# Fitting a minibinder to a GNAT acetyltransferase

The site on this GNAT-family acetyltransferase from Corynebacterium poses a problem of mixed chemistry. Greasy side chains lie among acids, bases and loops with exposed backbone groups. A binder has to cover the nonpolar surface without leaving polar groups stranded. A structure prediction model supplies every structure and binding outcome here, and nothing comes from an assay.

The target sequence: MMNTPMLRPPFEWPIPTPELKDEHVILRDVSLADVDEIVANAVDPETTKYLHIPSAYTRADAEEFVKKSEVRWAYEDPTEVGRMAGIITLRPHHLGSHSISMSYNTHPWARGRGLTTRAVRLAATCAINAGVDRIVVLTRATNTASRRVAEQSGFVFEGIARGAELHRDARYDVAQYGLLATDVVP

The starting 67-residue minibinder: MSELEKSFFELVVEANAQYLVRANSSSLKYYYKLFLEYKEKNKESLKDLSLRETFDLFENWYEYGPF

Computed backbone of the complex, before any changes:
């Protein structure tokens, strides 16, 4: 039986994005020092296969990305400080009804190292502590790396939305994963 | 409120009515801000599309294509 919260005010957006860390991963602000890595990631074929990145991505696009006020972190390996390993972004989902979506993308140099799973866990806990009830991850059904991260981070598989994502000239099946605040033991 | 913003929120209501009981102004303004950014970033591919068509593509991007 799903817990129904008392009527409470909608949570405010944005939520805080403090630095988060453990012995394996650091989550920090995205900054202009990350611009070269942001560009390198944005032009990577595996990244552009799954993400809706404009063609001909430039350094100016990355600088604009850094300048925008978004709820997100860059994350990094403590043994490679200063080298962005990826980005996690949060957004209101269902228009801010204490539900958010989370997206994450691992830089090519950092793939296959387990960093993203650790970063996702810290970010999810932070959001839940800020009053989020539910976090959704949506990723292409064929993106096995992204799905593994969701599964290893404690997200529960909820189904496949057939043809749900339109990207360029095609439709793709989307896997949906959910994490409830009540799934996370204090 | 501009005519564009008014039309945008009419489309939001049509598409999202079941969620609006819990929505708040900060989330709705954020959604509109992202819509405007989406339109500007994609203006060449959107130039011949109606507002409704643009909105549908924006909602697809918002749901599945964060950058």
């Amino acid at each position: 039986m799903m817990n129904t919260p008392m009527l409470r005010p909608p949570f405010e957006w944005p939520i805080p994005t403090p630095e988060l860390k453990d012995e394996h991963v650091i989550l920090r602000d995205v900054s202009l020092a990350d611009v070269d890595e942001i560009v390198a990631n944005a032009v990577d074929p595996e990244t552009t296969k799954y993400l809706h990145i404009p063609s001909a991505y430039t350094r100016a696009d990355a600088e604009e990305f850094v300048k925008k006020s978004e709820v997100r972190w860059a994350y990094e390996d403590p043994t490679e400080v200063g080298r962005m390993a990826g980005i996690i972004t949060l957004r209101p989902h269902h228009l801010g009804s204490h539900s958010i979506s989370m997206s994450y993308n691992t830089h090519p140099w950092a793939r296959g190292r387990g960093l993203t799973t650790r970063a996702v866990r810290l970010a999810a806990t932070c959001a839940i502590n800020a009053g989020v009830d539910r976090i959704v991850v949506l990723t292409r059904a064929t993106n096995t790396a992204s799905r593994r991260v969701a599964e290893q981070s404690g997200f529960v598989f909820e189904g496949i939305a057939r043809g749900a994502e339109l990207h360029r000239d095609a439709r793709y099946d989307v896997a949906q994963y959910g994490l409830l605040a009540t799934d996370v033991v204090p | 409120m501009s005519e564009l913003e008014k039309s945008f929120f009419e489309l939001v209501v049509e598409a999202n009515a079941q969620y609006l009981v819990r929505a708040n102004s900060s989330s709705l303004k954020y959604y509109y801000k992202l819509f405007l950014e989406y339109k500007e970033k994609n203006k060449e591919s959107l130039k011949d599309l109606s507002l409704r068509e643009t909105f549908d593509l924006f909602e697809n991007w918002y749901e599945y294509g964060p950058f």

Each candidate makes two substitutions in the reference, the best binder so far, so an outcome belongs to the pair.

## Ser26 to Ala, Asn60 to Ile

This candidate underperforms the starting design in silico and has no reliable placement. In the reference, Ser26 hydrogen bonds to the target's Glu12 and Trp13 backbone, and Asn60 to its Leu166 backbone. Neither new side chain can hydrogen bond, which may explain the setback.

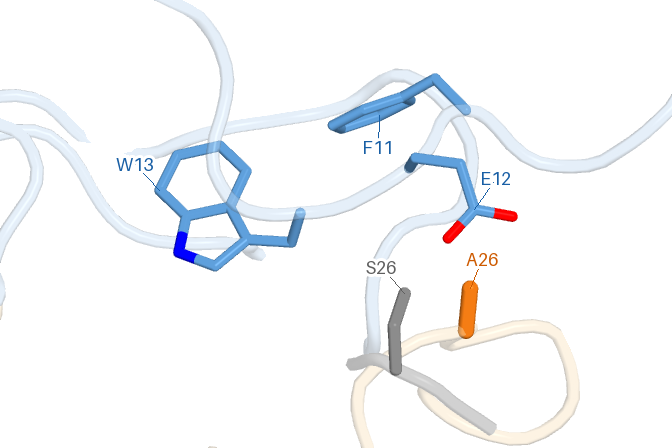
Ser26 to Ala, overlaid on the earlier pose near target Phe11, Glu12 and Trp13, with the old side chain gray, the new one orange and target residues blue. Only one of the repeated predictions is pictured each time, with dashes for its possible hydrogen bonds; the description keeps to bonds found in a majority of the models.

## Glu37 to Arg, Glu63 to Lys

Reversing both charges is computed to be unfavorable, and the pose becomes uncertain. Glu37, in the binder's second helix, had formed a salt bridge with target Lys68, while Glu63, in the third, hydrogen bonded to target His93. Arg might suit the target's nearby Glu70, but could be repelled by Lys68.

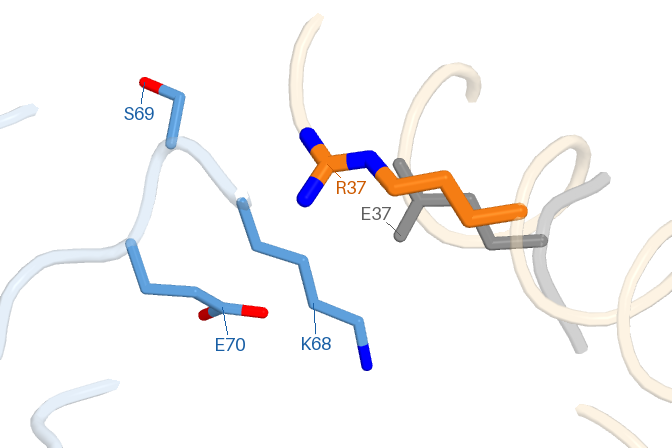
Glu37 to Arg beside target Lys68, Ser69 and Glu70.

## Ser27 to Glu, Pro66 to Gly

Together these are predicted to boost binding, and the candidate becomes the reference. Where Ser27 rested on target Pro92, the longer Glu reaches Phe11 and hydrogen bonds to the Gly96 backbone.

In the binder's tail, Pro66 lay against target Ser103, whereas Gly bonds through its backbone to target Arg91. The binder's Gly65 also gains a backbone bond with target His52. A more flexible tail may settle in better, although the binder's Ser26 loses its bond to target Glu12, and its Lys41 the salt bridge to target Glu64.

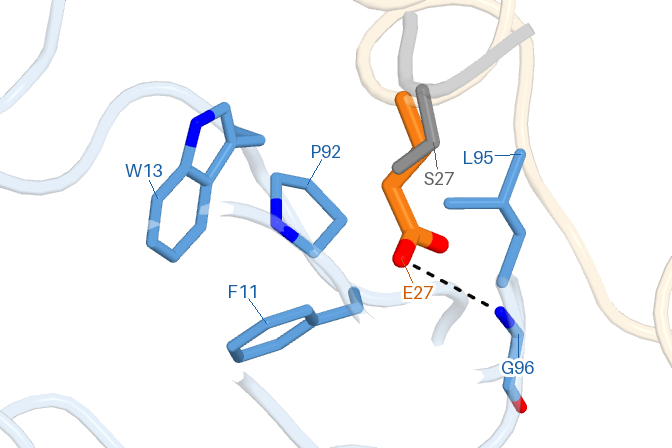
Ser27 to Glu among target Phe11, Trp13, Pro92, Leu95 and Gly96.

## Glu27 to Tyr, Phe67 to Tyr

The two tyrosines underperform in silico. Tyr27 spreads over the target's Phe11, Trp13, Pro92 and Leu95, trading the Gly96 backbone bond for one to Phe11. At the binder's tip, Phe67 had nestled among target Leu51, Phe65, Ile87, Thr89, Tyr104 and Asn105. Tyr keeps Leu51 and Phe65 but shifts toward Ile53 and Tyr57, perhaps because its hydroxyl fits the original pocket poorly.

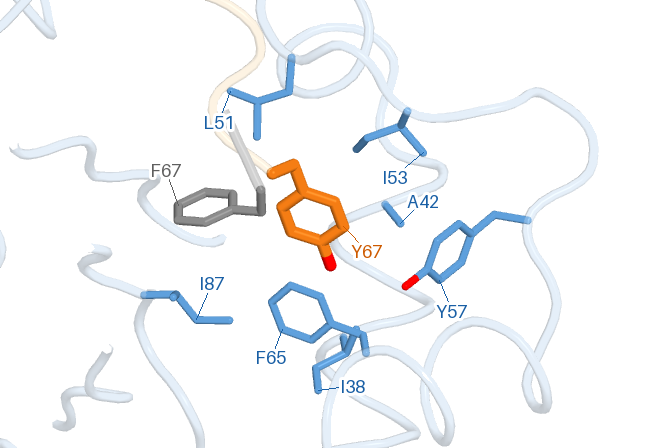
Phe67 to Tyr with target Leu51, Ile53, Tyr57, Phe65 and Ile87.

## Tyr19 to Phe, Glu27 to Arg

Predicted binding diminishes with this pair. Tyr19, in a binder loop, both touched and hydrogen bonded to target His94, but Phe makes no lasting contact. Arg27 finds the backbones of target Leu95 and Ser97. Farther off, the binder's Tyr62 loses its backbone bond to target Arg91, so local gains may come at a cost elsewhere.

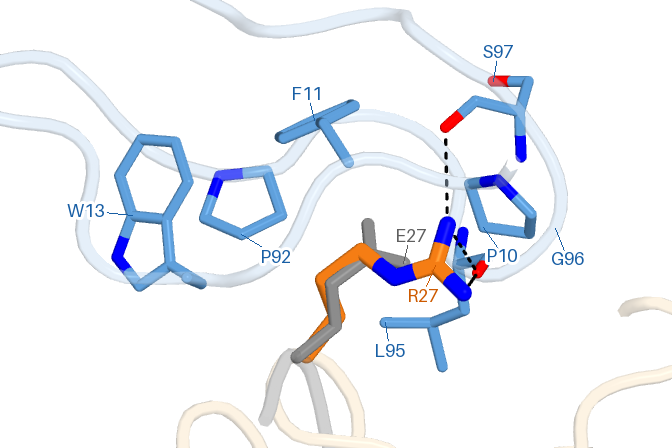
Glu27 to Arg near target Phe11, Trp13, Pro92, Leu95 and Ser97.

## Glu27 to Asp, Tyr64 to Phe

These modest chemical changes are computed to be strongly unfavorable, leaving no trustworthy pose. Asp keeps the charge but may be too short to reach the target's Gly96 backbone. Tyr64 had sat against target Leu138, Ala164, Glu165 and Val174, and those contacts do not reveal why its hydroxyl would matter.

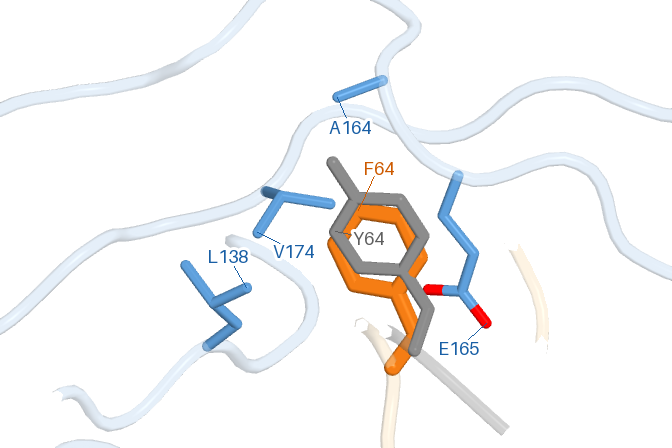
Tyr64 to Phe beside target Leu138, Ala164, Glu165 and Val174.

## Asn24 to Asp, Leu34 to Glu

The candidate performs about level with the reference in silico and is not kept. Leu34 only grazed target Glu70 and Arg91. Glu forms salt bridges with the target's Lys68 and Arg91, but sits close to the like-charged Glu70. Meanwhile, Asp24 gives up Asn's contact with target Pro10 and its bond to the Phe11 backbone. Gains and losses may cancel.

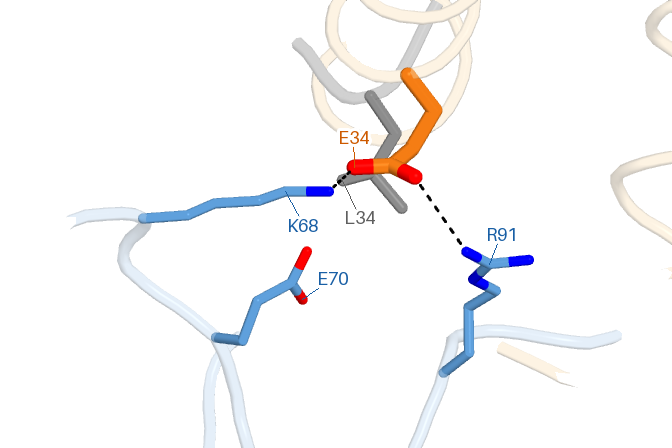
Leu34 to Glu with target Lys68, Glu70 and Arg91.

## Tyr30 to Arg, Leu57 to Phe

This combination is predicted to diminish binding sharply, and no dependable pose emerges. Tyr30 had laid its ring against target Trp13 and Pro92, a surface that a flexible, charged Arg may cover poorly. Leu57, in the binder's third helix, only brushed target Leu166, so any harm from Phe could lie within the binder.

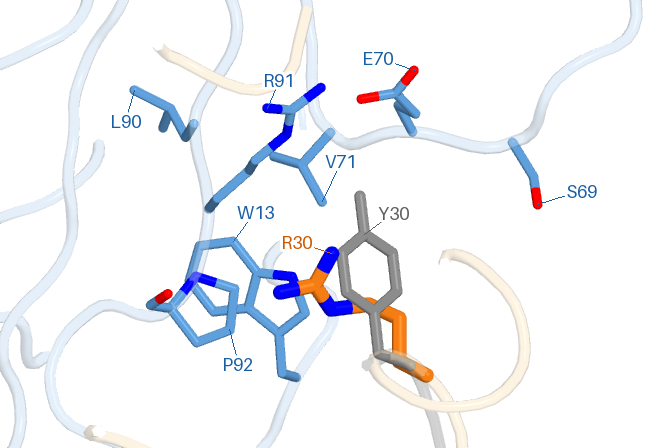
Tyr30 to Arg, overlaid on the earlier pose near target Trp13, Glu70, Arg91 and Pro92.

## Asn60 to Asp, Tyr64 to Leu

The result is computed to be unfavorable, with the binder adopting a different pose. Asp60 loses hold of target Leu166, possibly because it cannot donate a hydrogen bond as Asn can. Leu64 keeps the target's Leu138, Glu165 and Val174 but exchanges Ala164 for His52.

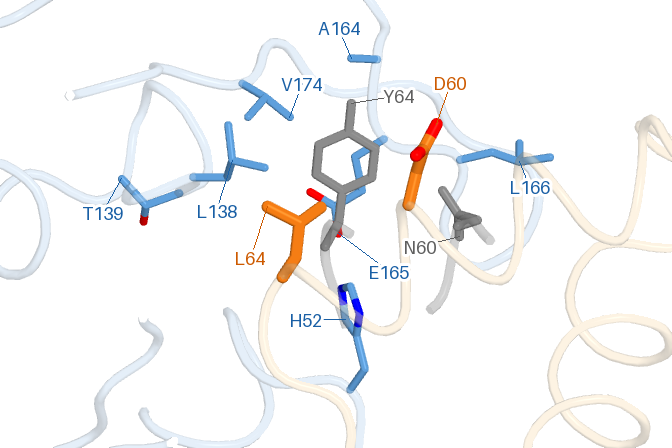
Tyr64 to Leu and Asn60 to Asp near target His52, Leu138, Glu165, Leu166 and Val174.

## Tyr30 to Val, Trp61 to Phe

Shrinking both residues underperforms badly in silico, and the binder's placement is uncertain. Val probably cannot span target Trp13 and Pro92 as Tyr did, and Phe offers less surface than Trp61 had laid on target Arg91. Both replacements are nonpolar, which suggests that size and shape matter too.

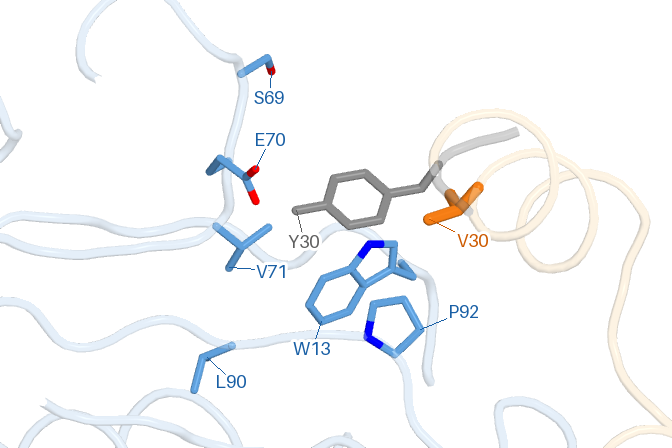
Tyr30 to Val near target Trp13, Glu70, Val71 and Pro92.

## Leu20 to Glu, Leu28 to Phe

This pair outperforms the reference in silico and replaces it. Both leucines only skimmed target Leu95. Phe28 does the same and Glu20 just brushes target Gly96, so direct contacts do not explain the gain.

The binder's loop does rearrange. Val21 settles on target Leu95 as Ala23 leaves it, and Tyr19 meets target Ser97 while losing its hydrogen bond to His94. In the second helix, Tyr30 adds contact with target Arg91.

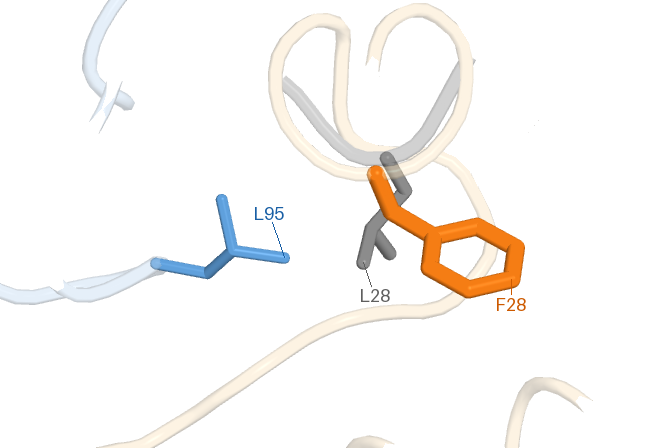
Leu28 to Phe beside target Leu95.

## Ser26 to Val, Glu27 to Arg

Binding is predicted to diminish substantially. Ser26 had touched target Trp13 and bonded to its backbone, while Val, lacking a hydroxyl, hardly reaches it. Arg27 bonds to the target's Phe11 backbone but abandons Glu's contacts with Pro92, Leu95 and Gly96. The start of the second helix appears to lose its grip on that target loop.

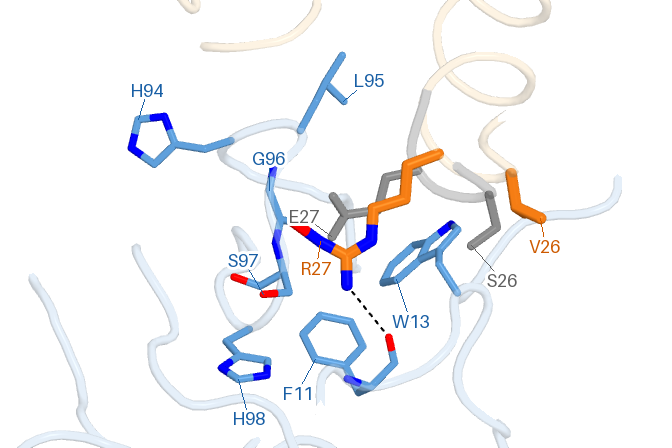
Glu27 to Arg and Ser26 to Val near target Phe11, Trp13, Leu95 and Gly96.

## Ala17 to Pro, Arg22 to Asn

These loop substitutions are computed to be favorable, and both enter the reference. Neither position holds a persistent target contact before or after. However, the binder's Tyr19 moves from target Ser97 to Leu95, and its Glu20 gains a backbone-to-backbone bond with Leu95. Proline restricts backbone motion and may help shape the loop, though its effect cannot be separated from Asn's.

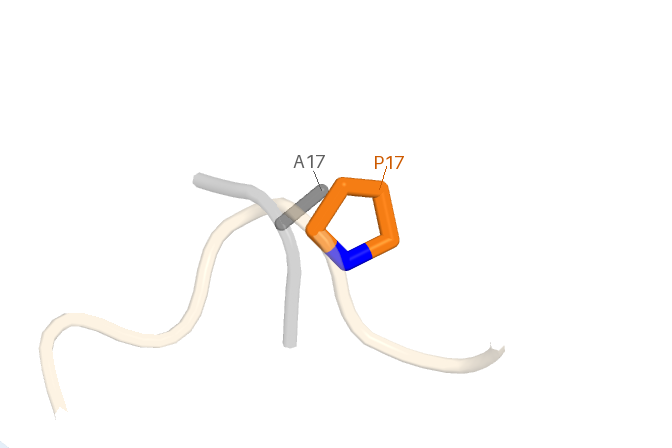
Ala17 to Pro, with no target residue close enough to draw.

## Leu34 to Pro, Glu63 to Gln

Here the candidate underperforms by a wide margin in silico. Leu34 had come to rest on target Glu70 and Arg91. Pro loses both and, lacking a backbone NH, probably disrupts the second helix. Gln63 loses Glu's hydrogen bond to target His93. The binder's Tyr19, Glu20 and Val21 also let go of target Leu95.

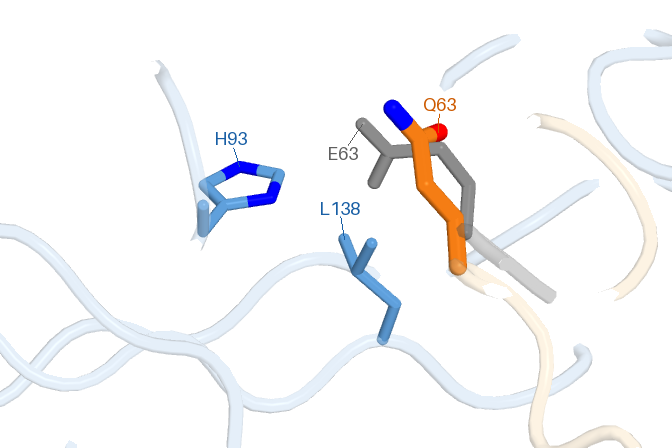
Glu63 to Gln with target His93 and Leu138.

## Glu37 to Asp, Tyr64 to Trp

The pair is predicted to diminish binding. Asp37 stays against target Lys68 and avoids Glu's close approach to target Glu70. Trp64 trades the target's Ala164 for His52, adding a backbone bond there. Yet the binder's Glu20 loses its bond to target Leu95, and its Lys41 a salt bridge to target Asp61. The bigger ring may displace the binder.

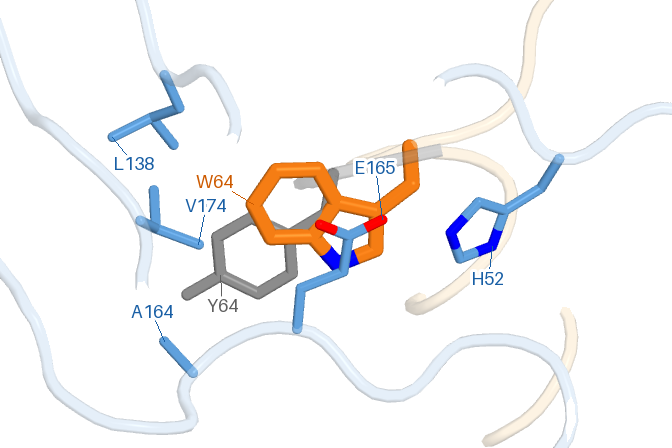
Tyr64 to Trp among target His52, Leu138, Ala164, Glu165 and Val174.

## Val21 to Arg, Phe67 to Tyr

This candidate is computed to be unfavorable. Val21 offered a nonpolar partner to target Leu95, whereas Arg finds no stable contact, and the neighboring Glu20 loses its backbone bond. Tyr67 again leaves target Ile87, Thr89 and Asn105 for Ile53, strengthening the suspicion that the pocket resists a hydroxyl.

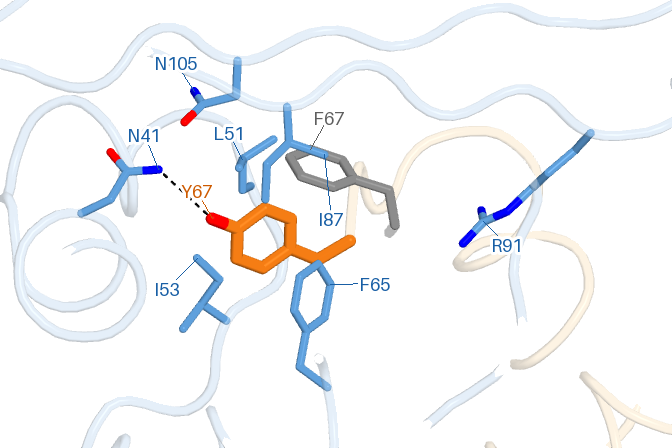
Phe67 to Tyr near target Leu51, Ile53, Phe65, Ile87 and Asn105.

## Lys33 to Arg, Phe67 to Leu

Predicted binding is essentially unchanged, and the reference stands. Arg33 keeps Lys's bond to the target's Ser69 backbone and adds a salt bridge with Glu70. Leu67 retains target Leu51 and Asn105, loses Phe65, Ile87 and Thr89, and picks up Ser103 and a bond from its backbone to Arg91. Leu may be tolerated, or Arg33 may compensate for it.

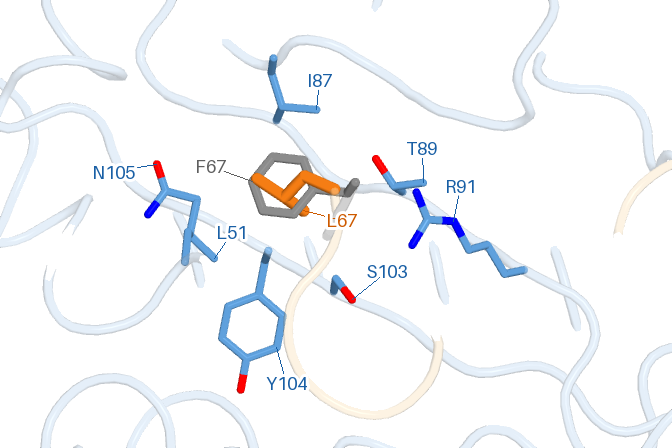
Phe67 to Leu among target Leu51, Ile87, Thr89, Arg91, Ser103 and Asn105.

## What this target wants

The best design carries Ala17 to Pro, Leu20 to Glu, Arg22 to Asn, Ser27 to Glu, Leu28 to Phe and Pro66 to Gly. It far outperforms the start in silico, with a confidently modelled interface.

Its sequence: MSELEKSFFELVVEANPQYEVNANSSEFKYYYKLFLEYKEKNKESLKDLSLRETFDLFENWYEYGGF

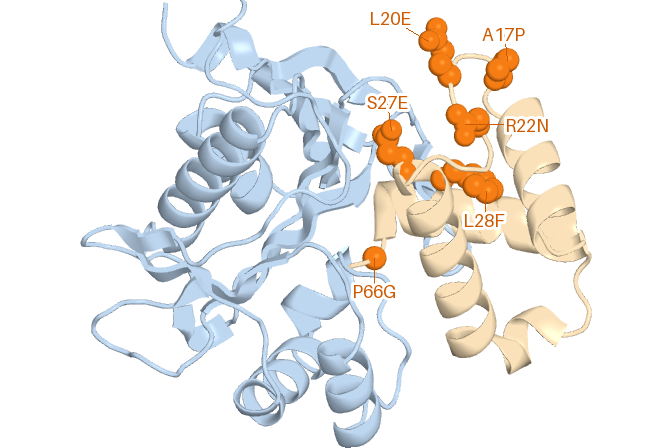
The whole final complex, with the target pale blue, the binder pale orange and side chains that differ from the start as orange spheres.

The predictions favor large aromatics on the binder: Tyr30 on target Trp13 and Pro92, Trp61 and Tyr62 on target Arg91, and Tyr64 on target Leu138 and Val174. Position 67 appears to want a nonpolar side chain, Phe or possibly Leu, while Tyr19, Val21 and Tyr31 cover target Leu95.

They also favor polar groups that reach the target's backbone, with Ser26 bonding to Trp13, Glu27 to Gly96 and Asn60 to Leu166. The binder's Glu63 pairs with target His93, its Glu37 lies by target Lys68, and glycines at 65 and 66 offer their own backbone as partners.

Although no substitution is tested alone, the predictions argue against shrinking Tyr30 or Trp61, making positions 26 and 60 nonpolar, reversing the acids at 27, 37 and 63, placing Tyr at 67, or putting proline in the middle of the second helix.